# Recognition of a bacterial DUF4911 protein by an antibody Fv

The target was a bacterial DUF4911 domain-containing protein, possibly represented here by a single domain.

Target sequence: MRYEIRLEGHLGDDWADWFGGLVLVQEGEGTTRLICSVADQAALFGILKKVRDLGMPLLSLVRVHDR

Starting antibody Fv: VH: EVQLVESGGGLVQPGGSLRLSCAASEFTLRSYLMSWVRQAPGKGLEWVSVITVLGFLYYADSVKGRFTISRDNSKNTLYLQMNSLRAEDTGVYYCARLDGGEFDYWGQGTLVTVSS VL: DIQMTQSPSSLSASVGDRVTITCQASQDILFFLNWYQQKPGKAPKLLIFDISNLQTGVPSRFSASGSGTDFTFTISSLQPEDIATYYCHQGFTAASTFGQGTRLEIK

Backbone model:
Amino acid sequence: MRYEIRLEGHLGDDWADWFGGLVLVQEGEGTTRLICSVADQAALFGILKKVRDLGMPLLSLVRVHDR
Amino acid sequence: EVQLVESGGGLVQPGGSLRLSCAASEFTLRSYLMSWVRQAPGKGLEWVSVITVLGFLYYADSVKGRFTISRDNSKNTLYLQMNSLRAEDTGVYYCARLDGGEFDYWGQGTLVTVSS
Amino acid sequence: DIQMTQSPSSLSASVGDRVTITCQASQDILFFLNWYQQKPGKAPKLLIFDISNLQTGVPSRFSASGSGTDFTFTISSLQPEDIATYYCHQGFTAASTFGQGTRLEIK
Repeated sequence: MRYEIRLEGHLGDDWADWFGGLVLVQEGEGTTRLICSVADQAALFGILKKVRDLGMPLLSLVRVHDR
Repeated sequence: EVQLVESGGGLVQPGGSLRLSCAASEFTLRSYLMSWVRQAPGKGLEWVSVITVLGFLYYADSVKGRFTISRDNSKNTLYLQMNSLRAEDTGVYYCARLDGGEFDYWGQGTLVTVSS
Repeated sequence: DIQMTQSPSSLSASVGDRVTITCQASQDILFFLNWYQQKPGKAPKLLIFDISNLQTGVPSRFSASGSGTDFTFTISSLQPEDIATYYCHQGFTAASTFGQGTRLEIK
């Protein structure tokens, strides 16, 4: 399952290890996008808990469909 | 085993100041949300302040502008500087660790009494 | 800040009774809802995390459910050692907050 998470603010690429090595994308509007491939919903919740612990506001969580 | 030990409580007059400390052992304090939670005598738990992994600071409205949370990562210690104390600030102050949104470890608490 | 409204404020029940406590959040908190037990003179103890998961060592008579904004905590058969105050708590935001508490007593 593939999700995109957007956070308010900039988070450097060295924080990828905090999430277990996912992809971080800096966006021009002062946001950071996390690209998440997870096996199930429990793995997604684990990522959301790590987002919360950083303290950055969560702007959106979107499931990305492969067609 | 994880331990959190609060200190610095005591008796203080209204308008006075105290600094609470919380020494953490068996884990790196910077890697977790660390929070102060207080409880007035005979009352419920009230969240006071939190410092996040990235160092963002949040405060309950009742203490904003008067209290400052901080940490010293080299000493693995959390602090709460309390200024302009009021009688309503009287209570037991707990240091607590959040992991994934829940408080998994609590200190024993330190008593703060604000009395004229 | 997210307000947590807990009901009832106090409750008297007999040993063996089923006890139910409710908690409402002022906005959707997803699955970030926890329950704590506090006995007099002690620090709070985590019982249930993420709506319904029992913490290690917590007896199976404790359970909880809910979603979004409405949550329920249940003791299936009250025991004397369950006398305590119970709190719900939202962990959705870093500024996490508690319900007012429910003081549980034996009749």

Residues are numbered sequentially along each chain, not by an antibody convention. The target site comprised helical residues W15, W18, F45, L48, K49, R52, D53 and L54, loop residues L11, G55, M56, P57 and L58, and strand residue L61. All structures and outcomes here were predicted by a model, not measured by experiment.

## 1. Heavy-chain R30L

The predicted affinity conferred by heavy-chain R30L, in CDR-H1, exceeded that of the starting design. Neither arginine nor leucine touched the target steadily, so direct contact did not explain the gain. Elsewhere, heavy-chain E102 formed a salt bridge with target K49 and light-chain F92 a backbone hydrogen bond with target R52, while the backbone bond between heavy-chain L54 and target L54 disappeared. This variant became the current lead.

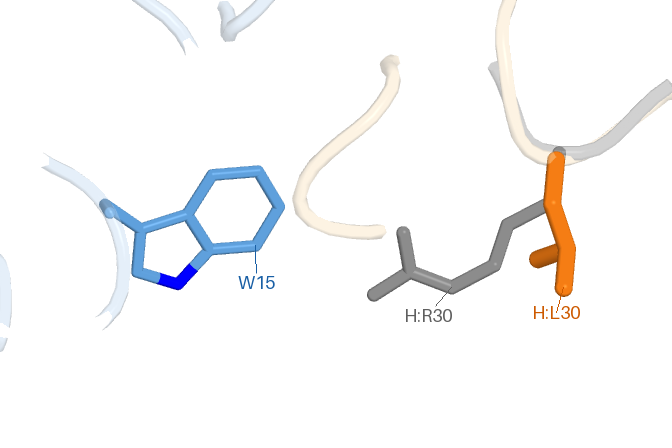
Heavy-chain R30L is shown with target W15, with the old side chain gray, the new one orange and the target blue. The close-ups each come from a single predicted structure, whose polar contacts are dashed; the text follows the consensus of the predictions, so the two can differ.

## 2. Heavy-chain G100K and light-chain F31D

With heavy-chain G100K in CDR-H3 and light-chain F31D in CDR-L1, the modelled grip was no tighter or looser than before. The backbone hydrogen bond from heavy-chain position 100 moved from target D53 to K49. Light-chain F31 had rested against target F45, L48 and K49, whereas aspartate reached only F45. Light-chain L30 and F32 also closed on F45, perhaps compensating, although F32 left target R52. Neither mutation was kept.

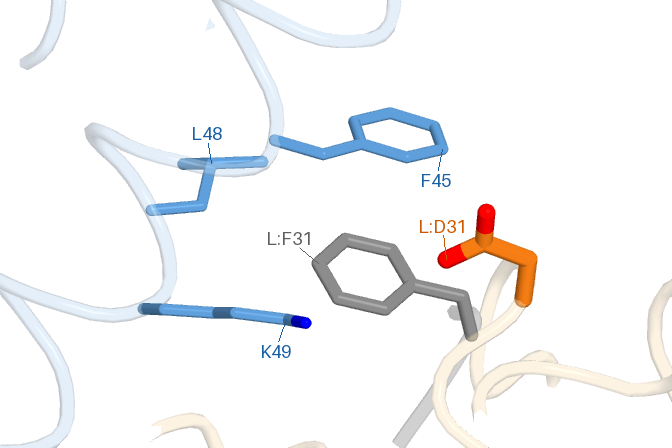
Light-chain F31D is shown with target F45, L48 and K49.

## 3. Light-chain G91D

For light-chain G91D, in CDR-L3, the predicted change in binding was negligible. Glycine had only grazed target R52, while aspartate made both a salt bridge and a backbone hydrogen bond with it. The cost of burying charges may have offset these bonds, as may the lost hydrogen bond from heavy-chain G100 to target D53. The current lead stood.

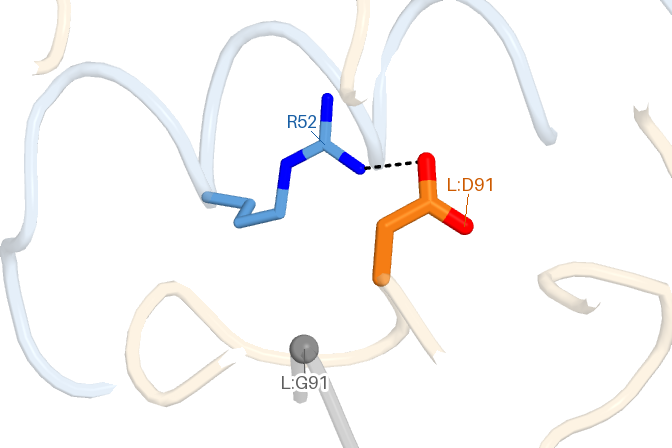
Light-chain G91D is shown with target R52.

## 4. Heavy-chain Y58K

Computed binding strength for heavy-chain Y58K, in CDR-H2, was lower than for the current lead. Tyrosine had hydrogen-bonded to the backbone of target G55, but lysine found no lasting partner. The rigid ring probably positioned its hydroxyl in a way a flexible chain could not imitate. Tyrosine was retained.

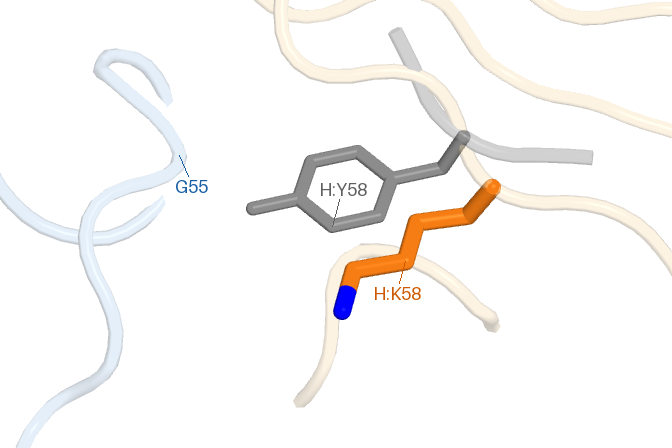
Heavy-chain Y58K is shown with target G55.

## 5. Heavy-chain F56G

The predicted affinity conferred by heavy-chain F56G, in CDR-H2, trailed that of the current lead. The phenyl ring had covered target G55 and M56, and glycine kept neither contact. This target loop apparently favored a broad nonpolar partner, and the mutation was dropped.

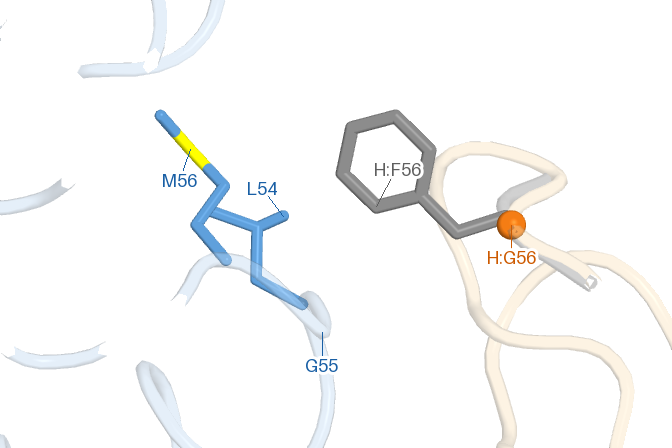
Heavy-chain F56G is shown with target L54, G55 and M56.

## 6. Heavy-chain L54V

The heavy-chain L54V variant's modelled grip was looser than before. This CDR-H2 leucine had nestled among target L11, W15, L54 and M56. Valine, one carbon shorter, reached only W15 and L54, suggesting that it underfilled the hydrophobic patch. Leucine stayed.

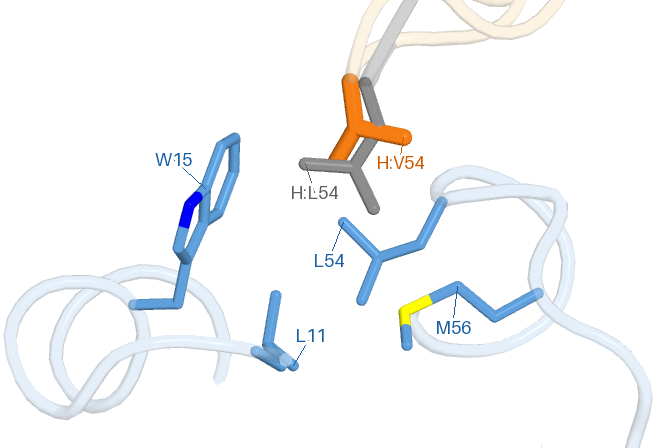
Heavy-chain L54V is shown with target L11, W15, L54 and M56.

## 7. Light-chain A94Y

For light-chain A94Y, in CDR-L3, the prediction was a decrease in binding. Alanine had scarcely met target R52, whereas tyrosine lay against it and hydrogen-bonded to its backbone. However, heavy-chain Y58 lost its bond to target G55, heavy-chain L54 left target L11, and light-chain F31 left target L48. The bulky ring may have made its contacts at the expense of others, and it was not kept.

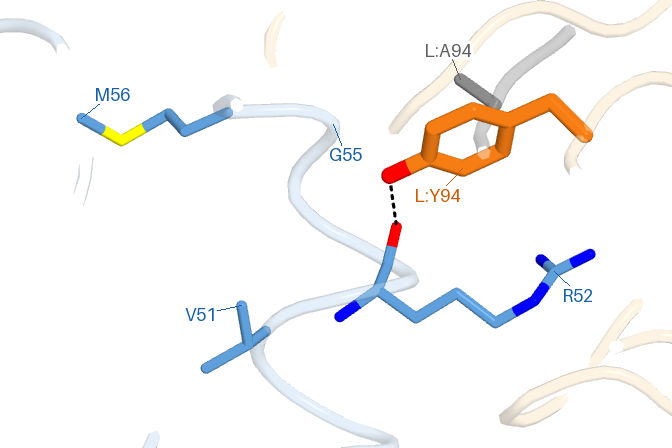
Light-chain A94Y is shown with target V51, R52, G55 and M56.

## 8. Heavy-chain F56P and light-chain A94S

Expected binding strength with heavy-chain F56P and light-chain A94S was far lower than for the current lead. The complex could not be modelled reliably, so the new contacts were unknown. Proline removed the ring that had covered target G55 and M56 and may have distorted CDR-H2, but the two mutations' effects could not be separated. Both were discarded.

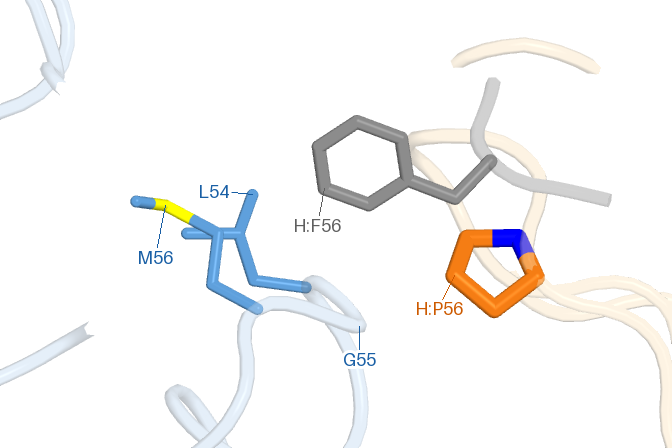
Heavy-chain F56P is shown with target L54, G55 and M56.

## 9. Heavy-chain T52S

The predicted affinity conferred by heavy-chain T52S, in CDR-H2, exceeded that of the current lead. Serine preserved threonine's hydrogen bond to the backbone of target L54 while giving up contact with target G55. The hydroxyl was probably the useful part, and shedding the methyl may have eased its fit against the target backbone. The current lead now carried heavy-chain R30L and T52S.

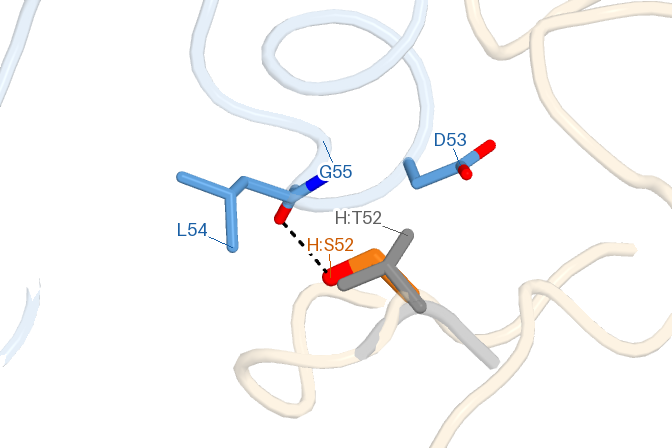
Heavy-chain T52S is shown with target D53, L54 and G55.

## 10. Heavy-chain L54I

The heavy-chain L54I variant's modelled grip was about as tight as before. Like valine, isoleucine lost target L11 and kept W15 and L54, but it also held on to target M56. Reaching M56 thus appeared to matter more than reaching L11. The current lead kept leucine.

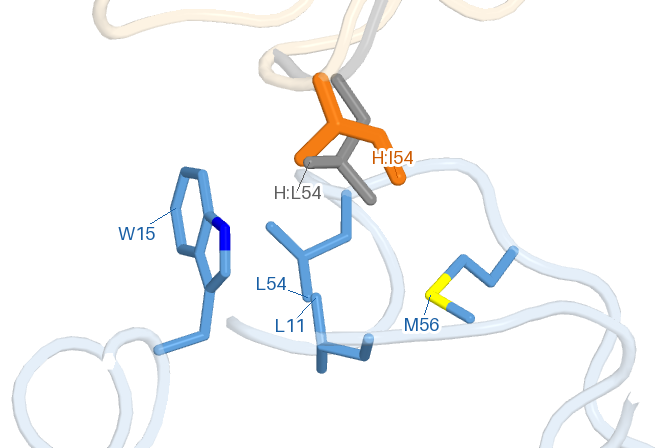
Heavy-chain L54I is shown with target L11, W15, L54 and M56.

## 11. Light-chain F31I

For light-chain F31I, the prediction was a large decrease in binding. Isoleucine retained target F45 but lost L48 and K49, and target R52 lost both its packing with light-chain F32 and its hydrogen bond with light-chain F92. Aspartate had shed the same direct contacts in trial 2 without a net penalty, though alongside a second mutation, so the surrounding changes probably mattered too. Phenylalanine stayed.

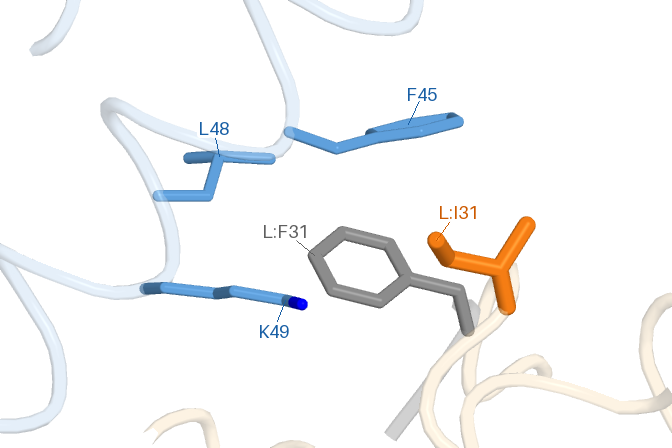
Light-chain F31I is shown with target F45, L48 and K49.

## 12. Light-chain F32L

Computed binding strength for light-chain F32L, in CDR-L1, was far lower than for the current lead. Phenylalanine had spanned target L48, K49 and R52, while leucine touched only K49. Light-chain F31 also lost target L48, and light-chain F92 its hydrogen bond to target R52. The flat ring likely suited the long hydrocarbon stems of lysine and arginine while bracing its neighbors. The mutation was dropped.

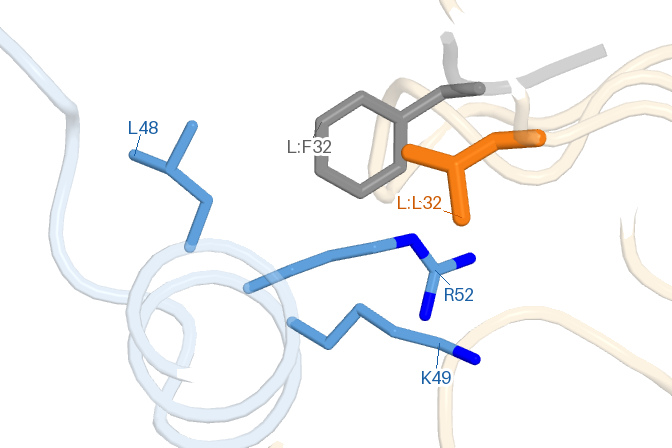
Light-chain F32L is shown with target L48, K49 and R52.

## 13. Light-chain F32L and F92E

The predicted affinity conferred by light-chain F32L with F92E trailed that of the current lead. Leucine again reached only target K49. In CDR-L3, F92 had contacted target L58 and made a backbone hydrogen bond to target R52, whereas glutamate merely brushed R52. The decline was smaller than with F32L alone, perhaps because light-chain T93 gained a backbone bond to R52 or because the acid complemented that arginine. Neither mutation was kept.

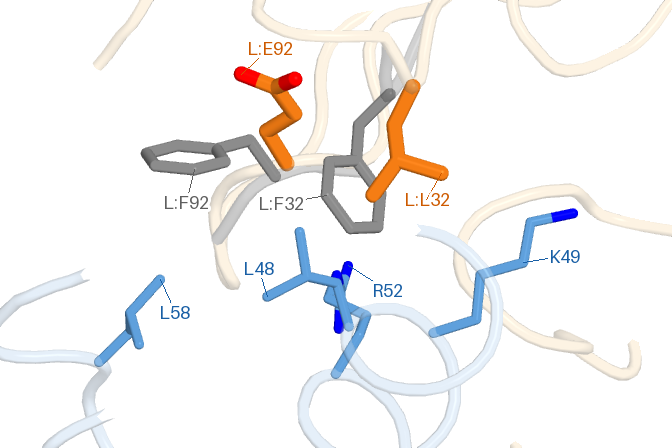
Light-chain F32L and F92E are shown with target L48, K49, R52 and L58.

## 14. Heavy-chain S31N

The heavy-chain S31N variant's modelled grip was essentially unchanged. Serine and asparagine alike only skimmed target W18, consistent with a peripheral role for this CDR-H1 position. The current lead stood.

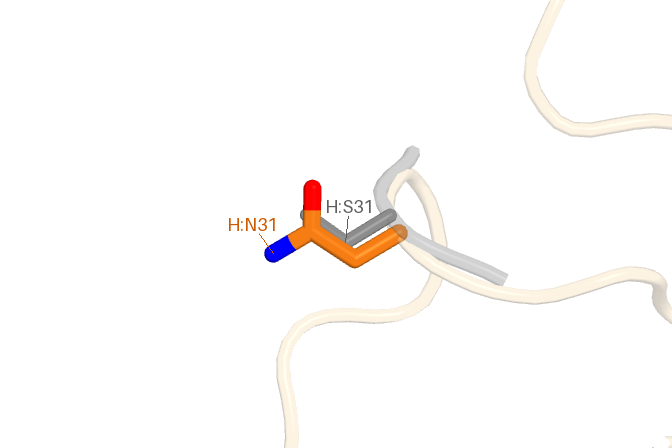
Heavy-chain S31N is shown, with no target residue near enough to draw.

## 15. Heavy-chain L98F and light-chain G91D

For heavy-chain L98F with light-chain G91D, the prediction was an increase in binding. The aspartate again formed a salt bridge and backbone hydrogen bond with target R52. In CDR-H3, L98 had lightly touched target D53, and phenylalanine made no stable contact. Nearby, heavy-chain D99 no longer sat close to the like charge of target D53, heavy-chain G100 switched its backbone bond from target D53 to K49, and heavy-chain E102 lost its salt bridge with K49.

G91D alone had been neutral on an earlier lead, so F98 may have helped by reshaping CDR-H3, but it was never tried alone. Both mutations joined the current lead.

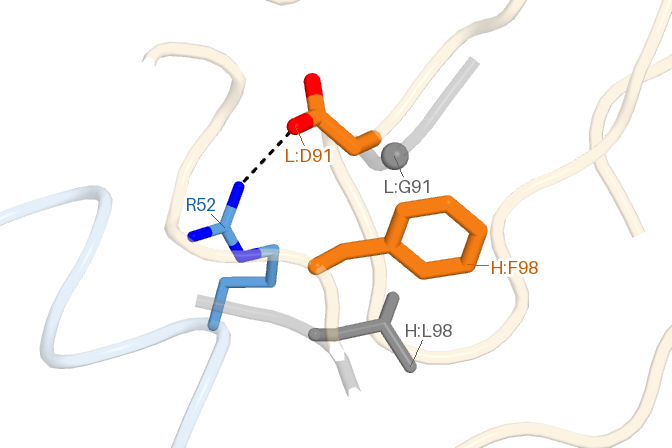
Light-chain G91D and heavy-chain L98F are shown with target R52.

## 16. Heavy-chain S52Q

Expected binding strength for heavy-chain S52Q was far lower than for the current lead. Glutamine hydrogen-bonded to the backbone of target R52 instead of L54 and pressed against target D53 and G55. Although backbone bonds appeared elsewhere, heavy-chain F56 lost target M56, heavy-chain Y58 its bond to target G55, and light-chain F32 its contact with target L48. The longer side chain probably crowded a close fit, and serine was retained.

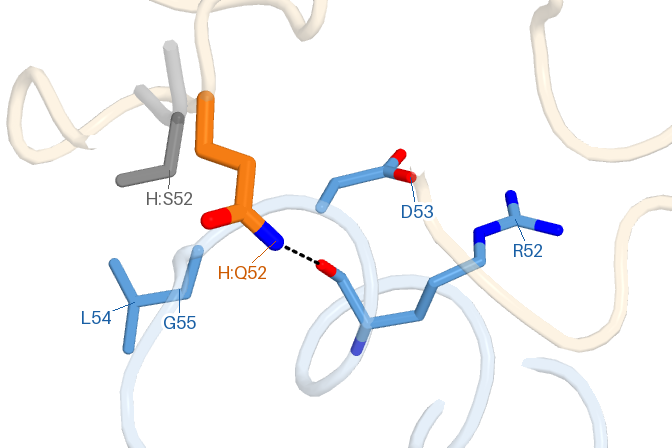
Heavy-chain S52Q is shown with target R52, D53, L54 and G55.

## The final design and what the target favored

The best design came from trial 15 and carried heavy-chain R30L, T52S and L98F with light-chain G91D. It was predicted to bind far better than the starting Fv, and its interface was modelled with confidence.

Final sequence: VH: EVQLVESGGGLVQPGGSLRLSCAASEFTLLSYLMSWVRQAPGKGLEWVSVISVLGFLYYADSVKGRFTISRDNSKNTLYLQMNSLRAEDTGVYYCARFDGGEFDYWGQGTLVTVSS VL: DIQMTQSPSSLSASVGDRVTITCQASQDILFFLNWYQQKPGKAPKLLIFDISNLQTGVPSRFSASGSGTDFTFTISSLQPEDIATYYCHQDFTAASTFGQGTRLEIK

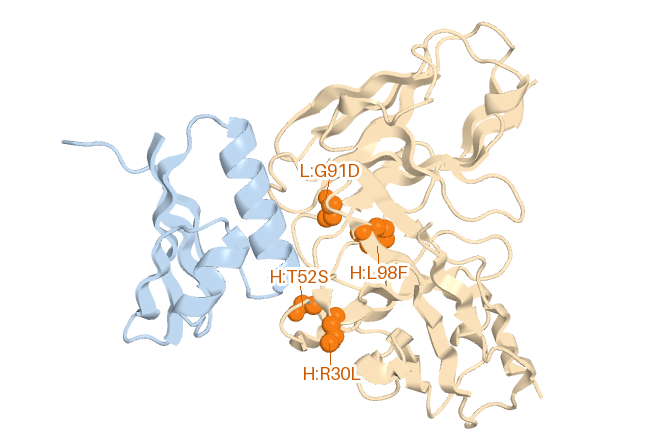
The final complex is shown with the target pale blue, the binder pale orange and the side chains changed from the start as orange spheres.

In the heavy chain, the predictions favored a CDR-H2 fitted closely to target D53 through M56. This meant a small hydroxyl side chain at position 52, leucine or isoleucine at 54, phenylalanine at 56 and a hydrogen-bonding tyrosine at 58. Heavy-chain V53, never varied, lay against target W15 and W18.

In the light chain, they favored aromatic rings at 31 and 32 against target F45, L48 and K49, although aspartate at 31 was tolerated alongside heavy-chain G100K. Acidic light-chain D50 and D91 paired with target K49 and R52, but D50 was never varied and D91 brought a gain only in combination.

The predictions disfavored lengthening heavy-chain position 52, shortening 54, removing the rings at 56 or 58, replacing either CDR-L1 phenylalanine with an aliphatic residue, and placing a bulky ring at light-chain 94. New contacts did not improve predicted binding when they displaced heavy-chain Y58's hydrogen bond and the established aromatic packing.